Biochemist: The target is a bacterial RidA family protein: MSEERRAEGLPFSEAVRVGDLLILSGQIGRDPATRQLVGGGIGPETRQTLENIRATLERYGSSMDRVVKCTAMLADMAEWPAMNEVYTTFFPEHKPARSAFGASGLALGARVEIECWATVG

The starting design is a 93-residue minibinder: SDDNETVVVMNLKVYSAKGESVDEMIAPIIADAVDSAEAVVRALSKHSSRKVKRVPIHVLADIIKDGKTTTLDATVTADLDDDGNISIKIKKH

Predicted complex (target, then binder):
């Protein structure tokens, strides 16, 4: 069995297509222009992370309303409510399946990393 | 595609946030995999030209508590029937 999902190298992000499902690599709140984490902690990082996910989905012919599941990894689970306040603004009507777990060692010291799956095609 | 199935692998590292036992950490991971398999099979059956009816999710999770790692290796499969009902099978490895 495959031990982990592999994203093929693409110009801006990693994504793997399995049939009509698009699986994005985990994203963090990196400013697309500077490639650095946005300042301001969990709220701004969550917003930028989901904006990066939206942009990636649109580049691959999908959209936020086609997201079926997201997984959030938090450096500190105590920050879940603040993350959730921002997260829910990106899914005002439909609610994808979601999980949230604690994690250490997120890239660039990020407070949150989010992986989303969406339909495509 | 050569079938009505789409297989997904979940790789997780989960850390204890409080004094949970390993079994208490496993239960929500399995529940999440069930919810995910249901969401995916429903979405793919509606948006896929292949009419996907089965989604096995392979869950590979390292559960870290007190410096020790327990590995969960399980498959959660959602099967969608012609009436729109979903059945779930869980197989631990």
């Amino acid at each position: 069995m495959s031990e982990e999902r592999r994203a093929e190298g693409l110009p801006f992000s990693e994504a793997v297509r399995v049939g009509d499902l698009l699986i994005l690599s985990g994203q963090i709140g990196r400013d697309p222009a500077t490639r650095q984490l946005v300042g301001g902690g969990i709220g701004p990082e969550t917003r930028q992370t989901l904006e990066n996910i939206r942009a990636t989905l649109e580049r691959y012919g999908s959209s936020m309303d086609r997201v079926v599941k997201c997984t959030a990894m938090l450096a500190d689970m105590a920050e879940w409510p603040a993350m959730n306040e921002v997260y829910t603004t990106f899914f005002p009507e439909h609610k994808p399946a979601r999980s949230a777990f604690g994690a250490s060692g997120l890239a660039l010291g990020a407070r949150v990393e989010i992986e989303c799956w969406a339909t495509v095609g | 595609s050569d079938d009505n199935e789409t297989v997904v692998v979940m790789n997780l590292k989960v850390y204890s946030a409080k004094g949970e036992s390993v079994d208490e950490m496993i239960a929500p991971i399995i529940a999440d995999a069930v919810d995910s398999a249901e969401a995916v099979v429903r979405a793919l059956s509606k948006h896929s030209s292949r009419k996907v009816k089965r989604v096995p999710i392979h869950v590979l999770a390292d559960i870290i508590k007190d410096g020790k790692t327990t590995t969960l290796d399980a498959t959660v499969t959602a099967d969608l029937d012609d009436d729109g009902n979903i059945s779930i099978k869980i197989k631990k490895h």

What does the site look like?

Structural biologist: It is mostly a face of β-strands. The target offers hydrophobic side chains at Val18, Leu21, Ile23, Val68, Met73, Phe101 and Trp117, charges at Asp20, Lys69 and Glu115, and hydroxyls at Thr71, Ser99 and Ser104. The binder starts out covering it mainly with its N-terminal loop, first strand and first helix. All structures and binding effects here are predicted, not measured.

Biochemist: Up, down or flat: how does N11I+L60H in the binder affect binding?

Structural biologist: Neither Asn11, in the N-terminal loop, nor Leu60, in the second strand, has a steady target contact. Predicted binding goes down, and no reliable pose emerges. The contacts don't explain why. The starting design remains our template, the best design so far.

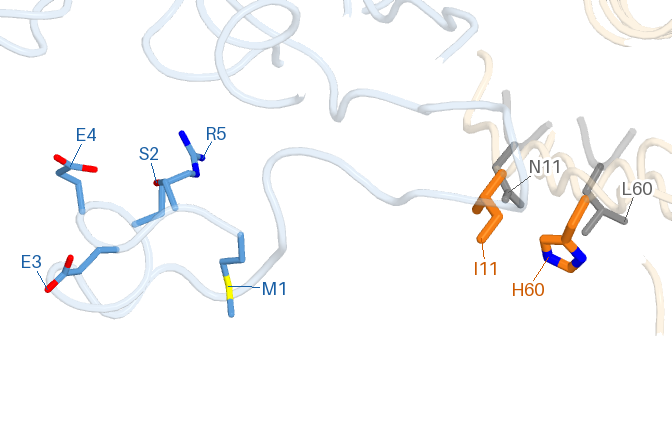
N11I+L60H with target residues Met1 to Arg5; old side chains are gray, new ones orange and target residues blue. Dashes in these pictures mark polar contacts in a single prediction; the text counts only contacts that most of the models share.

Biochemist: Suppose V9A+V14F+V40I+L44E goes in. What happens to binding?

Structural biologist: Loop residue Val9 has no steady partner. Val14 in the first strand rests on the target's Phe101, while in the helix Val40 meets Leu21 and Trp117, and Leu44 meets Asp20 and Leu21. Binding is predicted to decrease, with the pose uncertain. Glu44 might repel the target's Asp20, but no replacement is isolated.

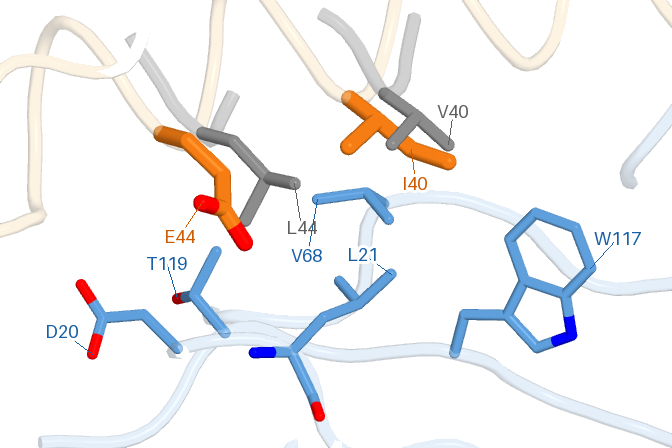
V40I+L44E with the target's Asp20, Leu21 and Trp117.

Biochemist: Is K13R+V14S expected to enhance or reduce affinity?

Structural biologist: In the first strand, Lys13 grazes the target's Met73 and Gly102, and Val14 lies against Phe101. It is expected to do neither, so the template stays. The binder shifts, Arg13 forms a salt bridge with the target's Glu115, and Ser14 has no lasting contact. The new charge pair may offset the lost packing.

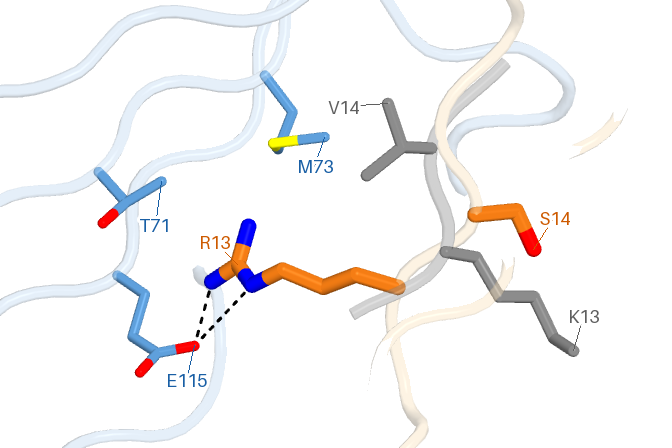
K13R+V14S with the target's Thr71, Met73 and Glu115, the old binder overlaid on the new pose.

Biochemist: Say what M10E+L12T+A17P+P28A does to the interaction.

Structural biologist: Met10 in the loop covers the target's Trp117, and Leu12 in the strand covers Phe101. Loop residue Ala17 and helix residue Pro28 have no steady partners. The modelled interaction tightens greatly, and this mutant becomes the template. Glu10, Thr12 and Pro17 make no steady contacts, and Ala28 only brushes Phe101. But the pose shifts: the binder's Lys13 now pairs with Glu115, Tyr15 reaches Met73, and Met25 reaches Phe101. Removing a helical proline and stiffening a loop with another may favor this seating, though the credit can't be divided.

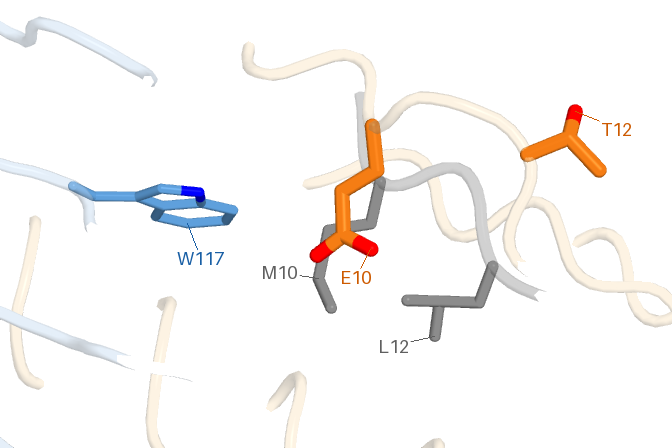
M10E+L12T with the target's Trp117, the old binder overlaid on the new pose.

Biochemist: Is binding up, down or flat with N11S+K13G+M25S+A28Q?

Structural biologist: Asn11 has no steady partner, Lys13 bridges to the target's Glu115, and Met25 and, faintly, Ala28 touch Phe101 from the helix. Sharply down, in the prediction. Gly13 and Ser25 lose their contacts, while Gln28 leans on Phe101 and Ser11 skims Trp117. Those gains probably can't replace the methionine's packing and the salt bridge, and glycine may also loosen the strand.

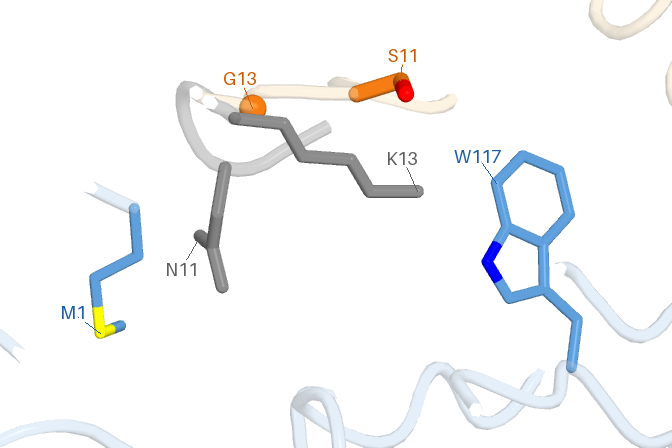
N11S+K13G with the target's Met1 and Trp117, the old binder overlaid on the new pose.

Biochemist: What happens to binding with V9E+K13R+I29M+D32Y?

Structural biologist: Val9 lacks a steady contact, Lys13 pairs with the target's Glu115, and Ile29 grazes Phe101. Asp32, in the helix, forms a salt bridge with Lys69, hydrogen-bonds to Ser99 and touches Phe101. Predicted binding decreases steeply, leaving no dependable pose. Trading that carboxylate for a bulky neutral ring is a plausible cause.

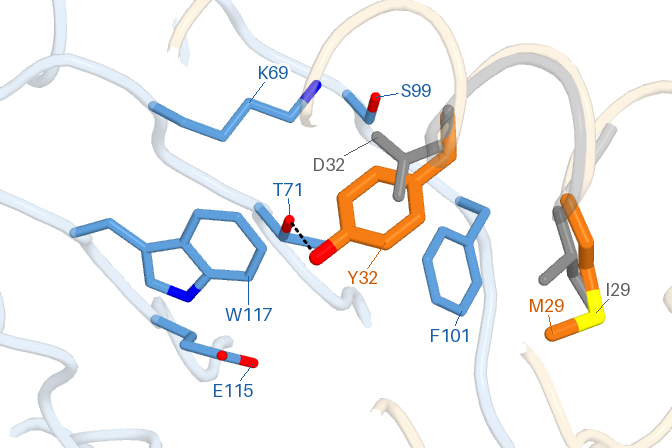
I29M+D32Y with the target's Lys69, Thr71, Ser99 and Phe101.

Biochemist: Would V9N alone be affinity-enhancing or affinity-reducing?

Structural biologist: Val9 has no steady hold on the target in this template. The replacement is expected to be strongly reducing. Asn9 finds no partner either, and the binder's Met25 loses the target's Phe101. The effect may be indirect, since contacts at position 9 don't account for it.

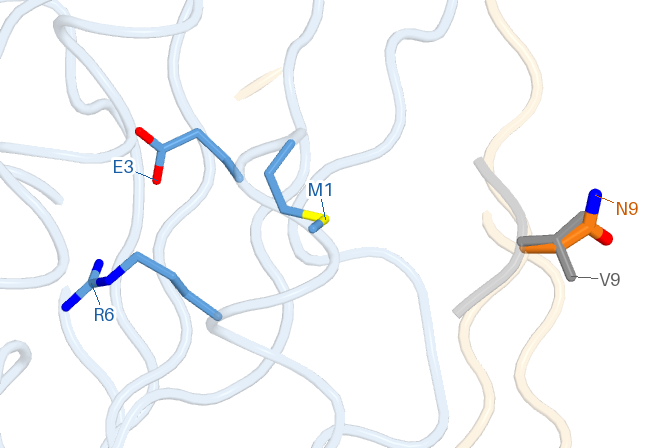
V9N with the target's Met1, Glu3 and Arg6.

Biochemist: What does T6L+V9Y+D32I+V40Y do to the interaction?

Structural biologist: Thr6 and Val9 in the loop have no steady partners here. Asp32 engages the target's Lys69, Ser99 and Phe101, and Val40 sits on Leu21 and Trp117. The computed interaction loosens greatly, and the binder can't be placed reliably. Isoleucine can't make aspartate's polar bonds, and tyrosine may be too large for position 40.

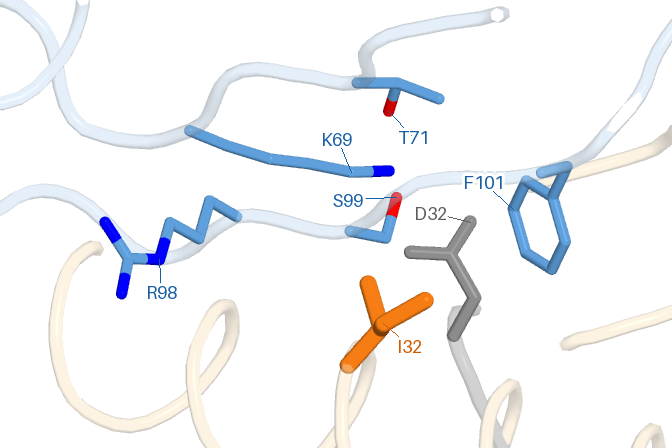
D32I with the target's Lys69, Ser99 and Phe101.

Biochemist: Up, down or flat for S16P?

Structural biologist: Ser16, in the loop after the first strand, hydrogen-bonds to the target's Ser104. Predicted binding goes up, and Pro16 joins the template. In a shifted pose, its backbone bonds to Ser104, and the binder's Tyr15 adds a backbone-to-backbone bond there. The binder's Val7 gains Ile23 and Trp117, while Lys13 loses Glu115 and Tyr15 loses Met73. Proline restricts the backbone, so it may hold the loop in a shape that suits Ser104.

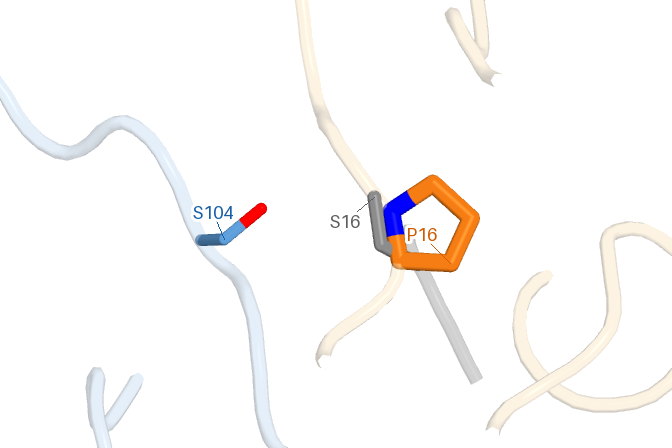
S16P with the target's Ser104.

Biochemist: If D35E+H47N is introduced, what happens to binding?

Structural biologist: Asp35 in the helix skims the target's Lys69 and Ser99, and His47 in the following loop rests on Thr119. Predicted binding stays put, as does the template. Glu35 still brushes Lys69. Asn47 hydrogen-bonds to the target's Asp20, but the binder's Ser48 loses its own bond to it, possibly an even trade.

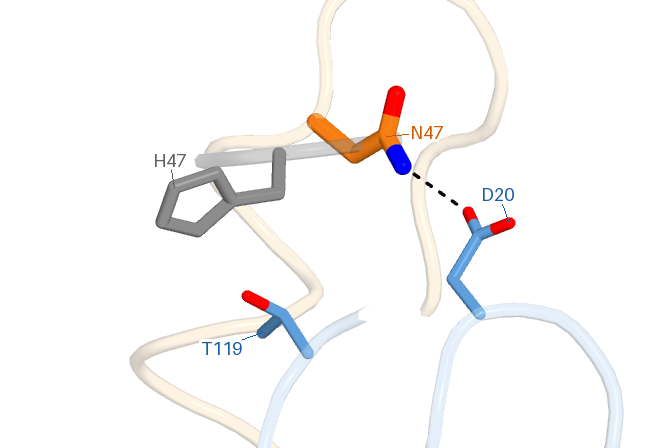
H47N with the target's Asp20 and Thr119.

Biochemist: Should V8I+N11D+P16L+S21D enhance or reduce affinity?

Structural biologist: Of these loop residues, only Pro16 has a steady contact, its backbone bond to the target's Ser104. A large reduction is expected. Leu16 hardly reaches Ser104. Ile8 settles on the target's Leu21, Ile23 and Trp117, but the binder's Val7 and Val9 lose their places on that patch, and its Glu10 meets Trp117 close to the target's Glu115. Charge repulsion and a less constrained loop could both contribute.

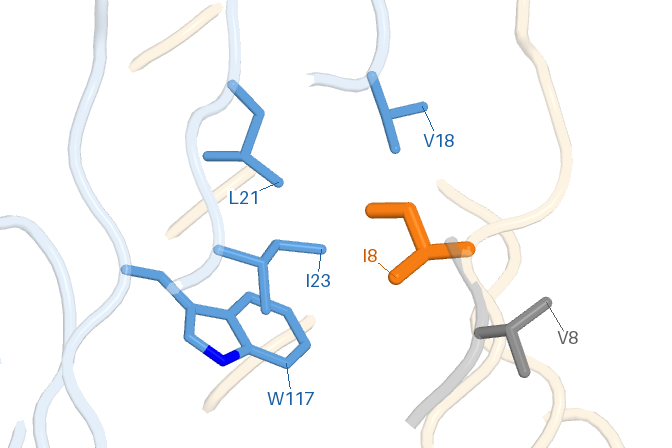
V8I with the target's Leu21, Ile23 and Trp117, the old binder overlaid on the new pose.

Biochemist: Tell me what P17A+I29T+L44R+I57R does to the interaction.

Structural biologist: Pro17 lies against the target's Gly102, Ile29 against Phe101, Leu44 against Asp20, and Ile57, from the second strand, against Trp117. The interaction is predicted to loosen severely, with no trustworthy pose. Polar or charged side chains probably cover those two aromatic rings poorly, and may disturb the binder's fold.

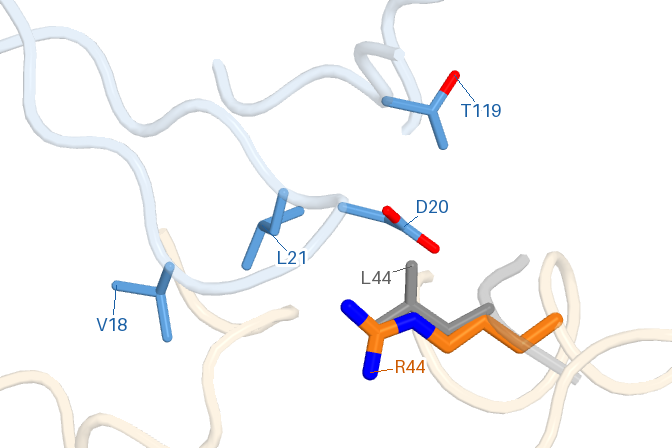
L44R with the target's Asp20, Leu21 and Thr119, the mutant overlaid on the template's pose.

Biochemist: Does M25S+D32E send binding up, down or leave it flat?

Structural biologist: Met25 covers the target's Phe101 and Ala103. Asp32 pairs with Lys69, hydrogen-bonds to Thr71 and Ser99, and touches Phe101. Far down, by prediction, and the pose is unresolved. Glutamate keeps the charge but may overreach that polar cluster, while serine gives up hydrophobic bulk. Either could be responsible.

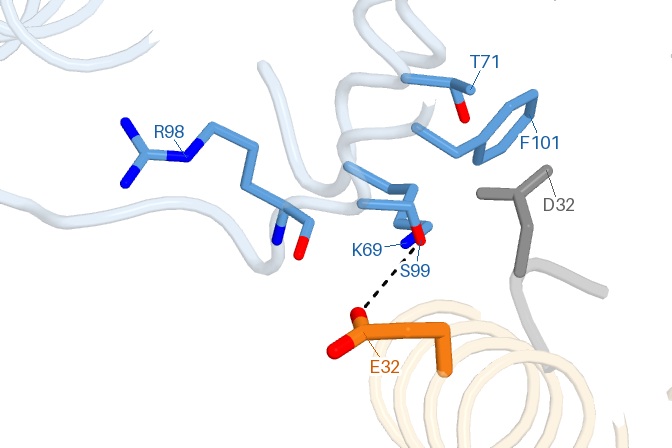
D32E with the target's Lys69, Thr71 and Ser99.

Biochemist: What becomes of binding with V9E+P17G?

Structural biologist: Val9 now rests on the target's Trp117, and Pro17 on Gly102. Modelled binding stays about level, so the template is kept. Glu9 has no steady contact, and Gly17 only skims Gly102 through Ser104. The pose shifts, with the binder's Val8 taking over Ile23 and Trp117 from Val7. That substitute valine may compensate, even though Glu10 nears the target's Glu115 and Met25 loses Ala103.

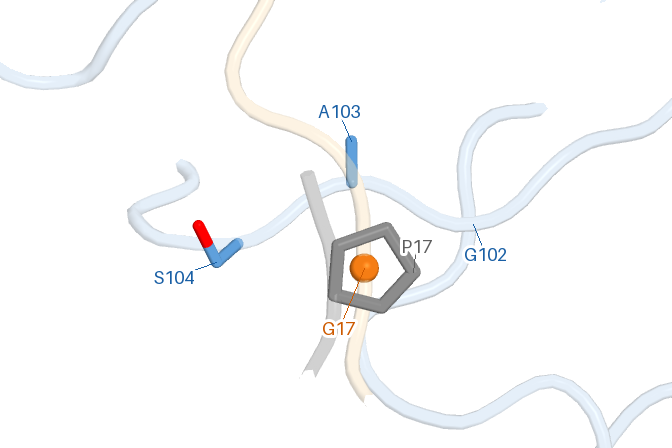
P17G with the target's Gly102, Ala103 and Ser104.

Biochemist: Is Y15L+P17Y expected to be enhancing or reducing?

Structural biologist: Tyr15 lies against the target's Ser104, bonded backbone to backbone, and Pro17 touches Gly102. It is expected to be reducing. Leu15 loses contact and Tyr17 merely grazes Ser104, while the binder's Met25 loses Ala103 and Ile29 loses Phe101. The pair may unseat this segment and the adjoining helix.

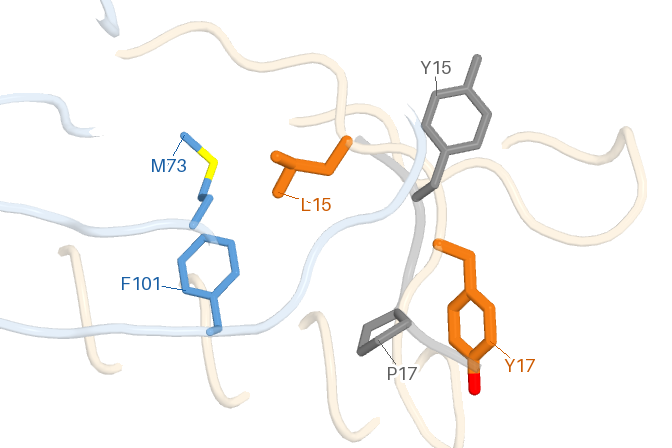
Y15L+P17Y with the target's Met73 and Phe101, the old binder overlaid on the new pose.

Biochemist: Say what Y15S+S36T does to the interaction.

Structural biologist: Tyr15 has that backbone bond to Ser104. Ser36, in the helix, hydrogen-bonds to the target's Lys69 and touches Trp117. The predicted interaction tightens, and this becomes the template. Ser15 keeps the backbone bond, Thr36 keeps serine's contacts, and the binder's His47 gains the target's Asp20. Threonine's extra methyl may fill space while preserving the hydroxyl, and the ring at 15 seems dispensable, but neither replacement is isolated.

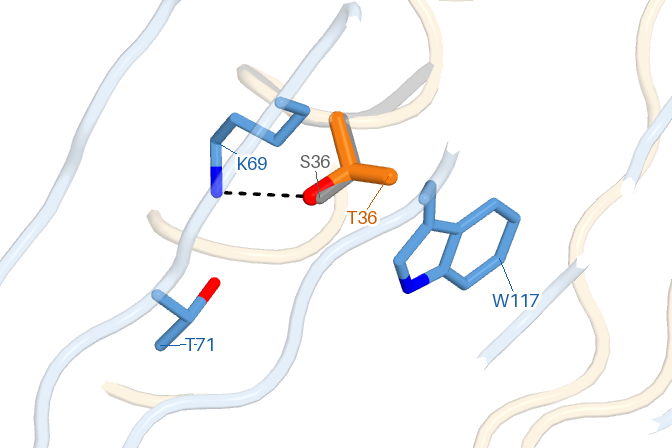
S36T with the target's Lys69, Thr71 and Trp117.

Biochemist: Up, down or flat with D35E+V40I?

Structural biologist: Asp35 brushes the target's Lys69 and Ser99, and Val40 sits on Leu21 and Trp117. Down, in the prediction. Ile40 adds the target's Val68, Glu35 also skims Arg98, and the binder's Leu44 gains Leu21. Yet its Glu5 loses Val18 and His47 loses Asp20. Glu35 appeared earlier in a neutral mutant, so crowding by isoleucine is the likelier cause, though unproven.

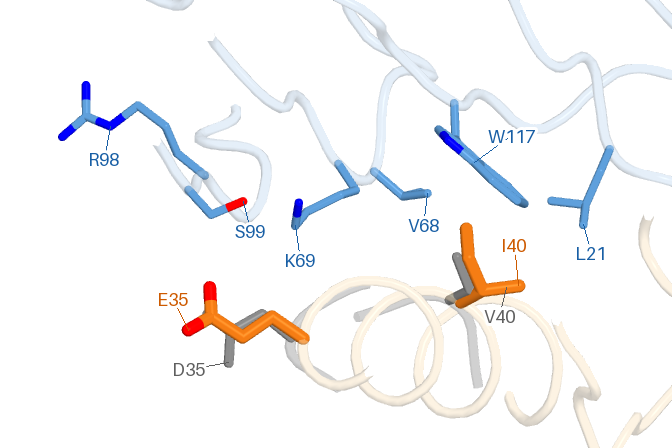
D35E+V40I with the target's Leu21, Val68, Lys69 and Trp117.

Biochemist: Suppose M25W+T36Y+A43Y+H47R goes in. What happens to binding?

Structural biologist: Along the helix, Met25 meets the target's Phe101 and Ala103, Thr36 meets Lys69 and Trp117, and Ala43 meets Val68. Beyond it, His47 touches Asp20 and Thr119. Computed binding decreases drastically, without a credible pose. Every side chain grows, which probably keeps the helix from lying close to the sheet.

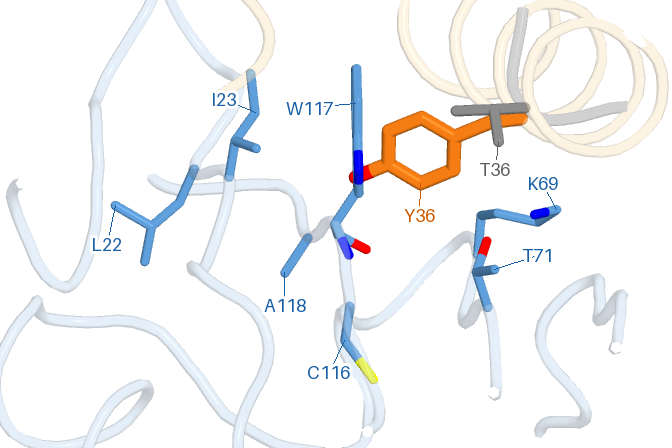
T36Y with the target's Ile23, Lys69 and Trp117, the mutant overlaid on the template's pose.

Biochemist: Would P17N+M25T+S49Y+I57L enhance or reduce affinity?

Structural biologist: Pro17 touches the target's Gly102, Met25 covers Phe101 and Ala103, and Ile57 meets Trp117. Loop residue Ser49 has no steady partner. Affinity is expected to fall a long way, and no pose is convincing. Threonine may be too short to replace methionine, although the other replacements could matter too.

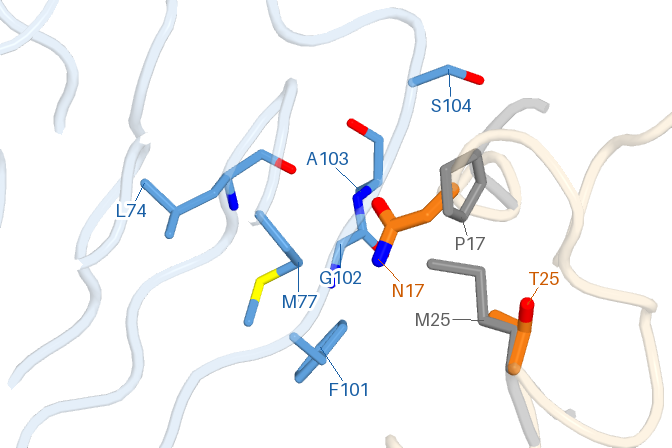
P17N+M25T with the target's Phe101, Gly102 and Ala103, the mutant overlaid on the template's pose.

Biochemist: Which design comes out best overall?

Structural biologist: The one carrying M10E+L12T+Y15S+S16P+A17P+P28A+S36T. It is predicted to bind far better than the start, with a confidently modelled interface. Its sequence is: SDDNETVVVENTKVSPPKGESVDEMIAAIIADAVDTAEAVVRALSKHSSRKVKRVPIHVLADIIKDGKTTTLDATVTADLDDDGNISIKIKKH

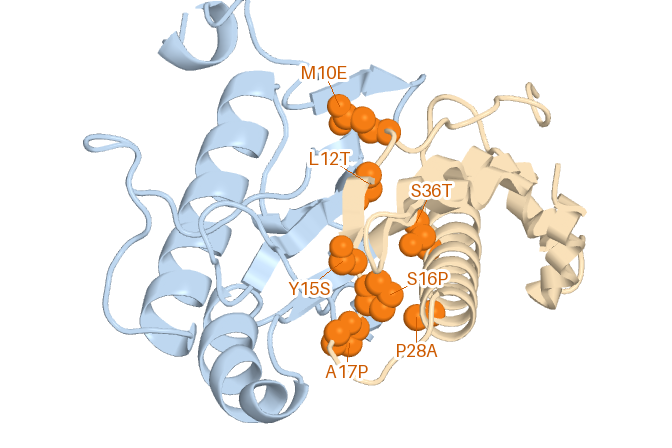
The final complex, with the target pale blue, the binder pale orange and side chains that differ from the start as orange spheres.

Biochemist: So what does this target want from a binder?

Structural biologist: The predictions favor a closely fitting helix with a polar center. Aspartate at binder position 32 meets the target's Lys69, Thr71 and Ser99, and a small hydroxyl side chain at 36 also bonds to Lys69. Nonpolar residues flank them: the binder's Met25, Ala28 and Ile29 surround Phe101, Val40 covers Leu21 and Trp117, and Ala43 fits against Val68. Its Val7, Val9 and Ile57 add further cover for Trp117.

At the target's Ser104, the favored bonds come from the binder's backbone, with serine sufficient at 15 and proline at 16, the only replacement to improve predicted binding alone.

The predictions disfavor replacing Asp32, even with glutamate, replacing Met25, adding bulk at 40, putting large rings at 36 or 43, and making 29 and 57 polar. Those warnings all come from combined replacements, so individual blame is tentative. Asparagine at 9 is disfavored by itself, a reminder that a residue without a steady target contact can still matter.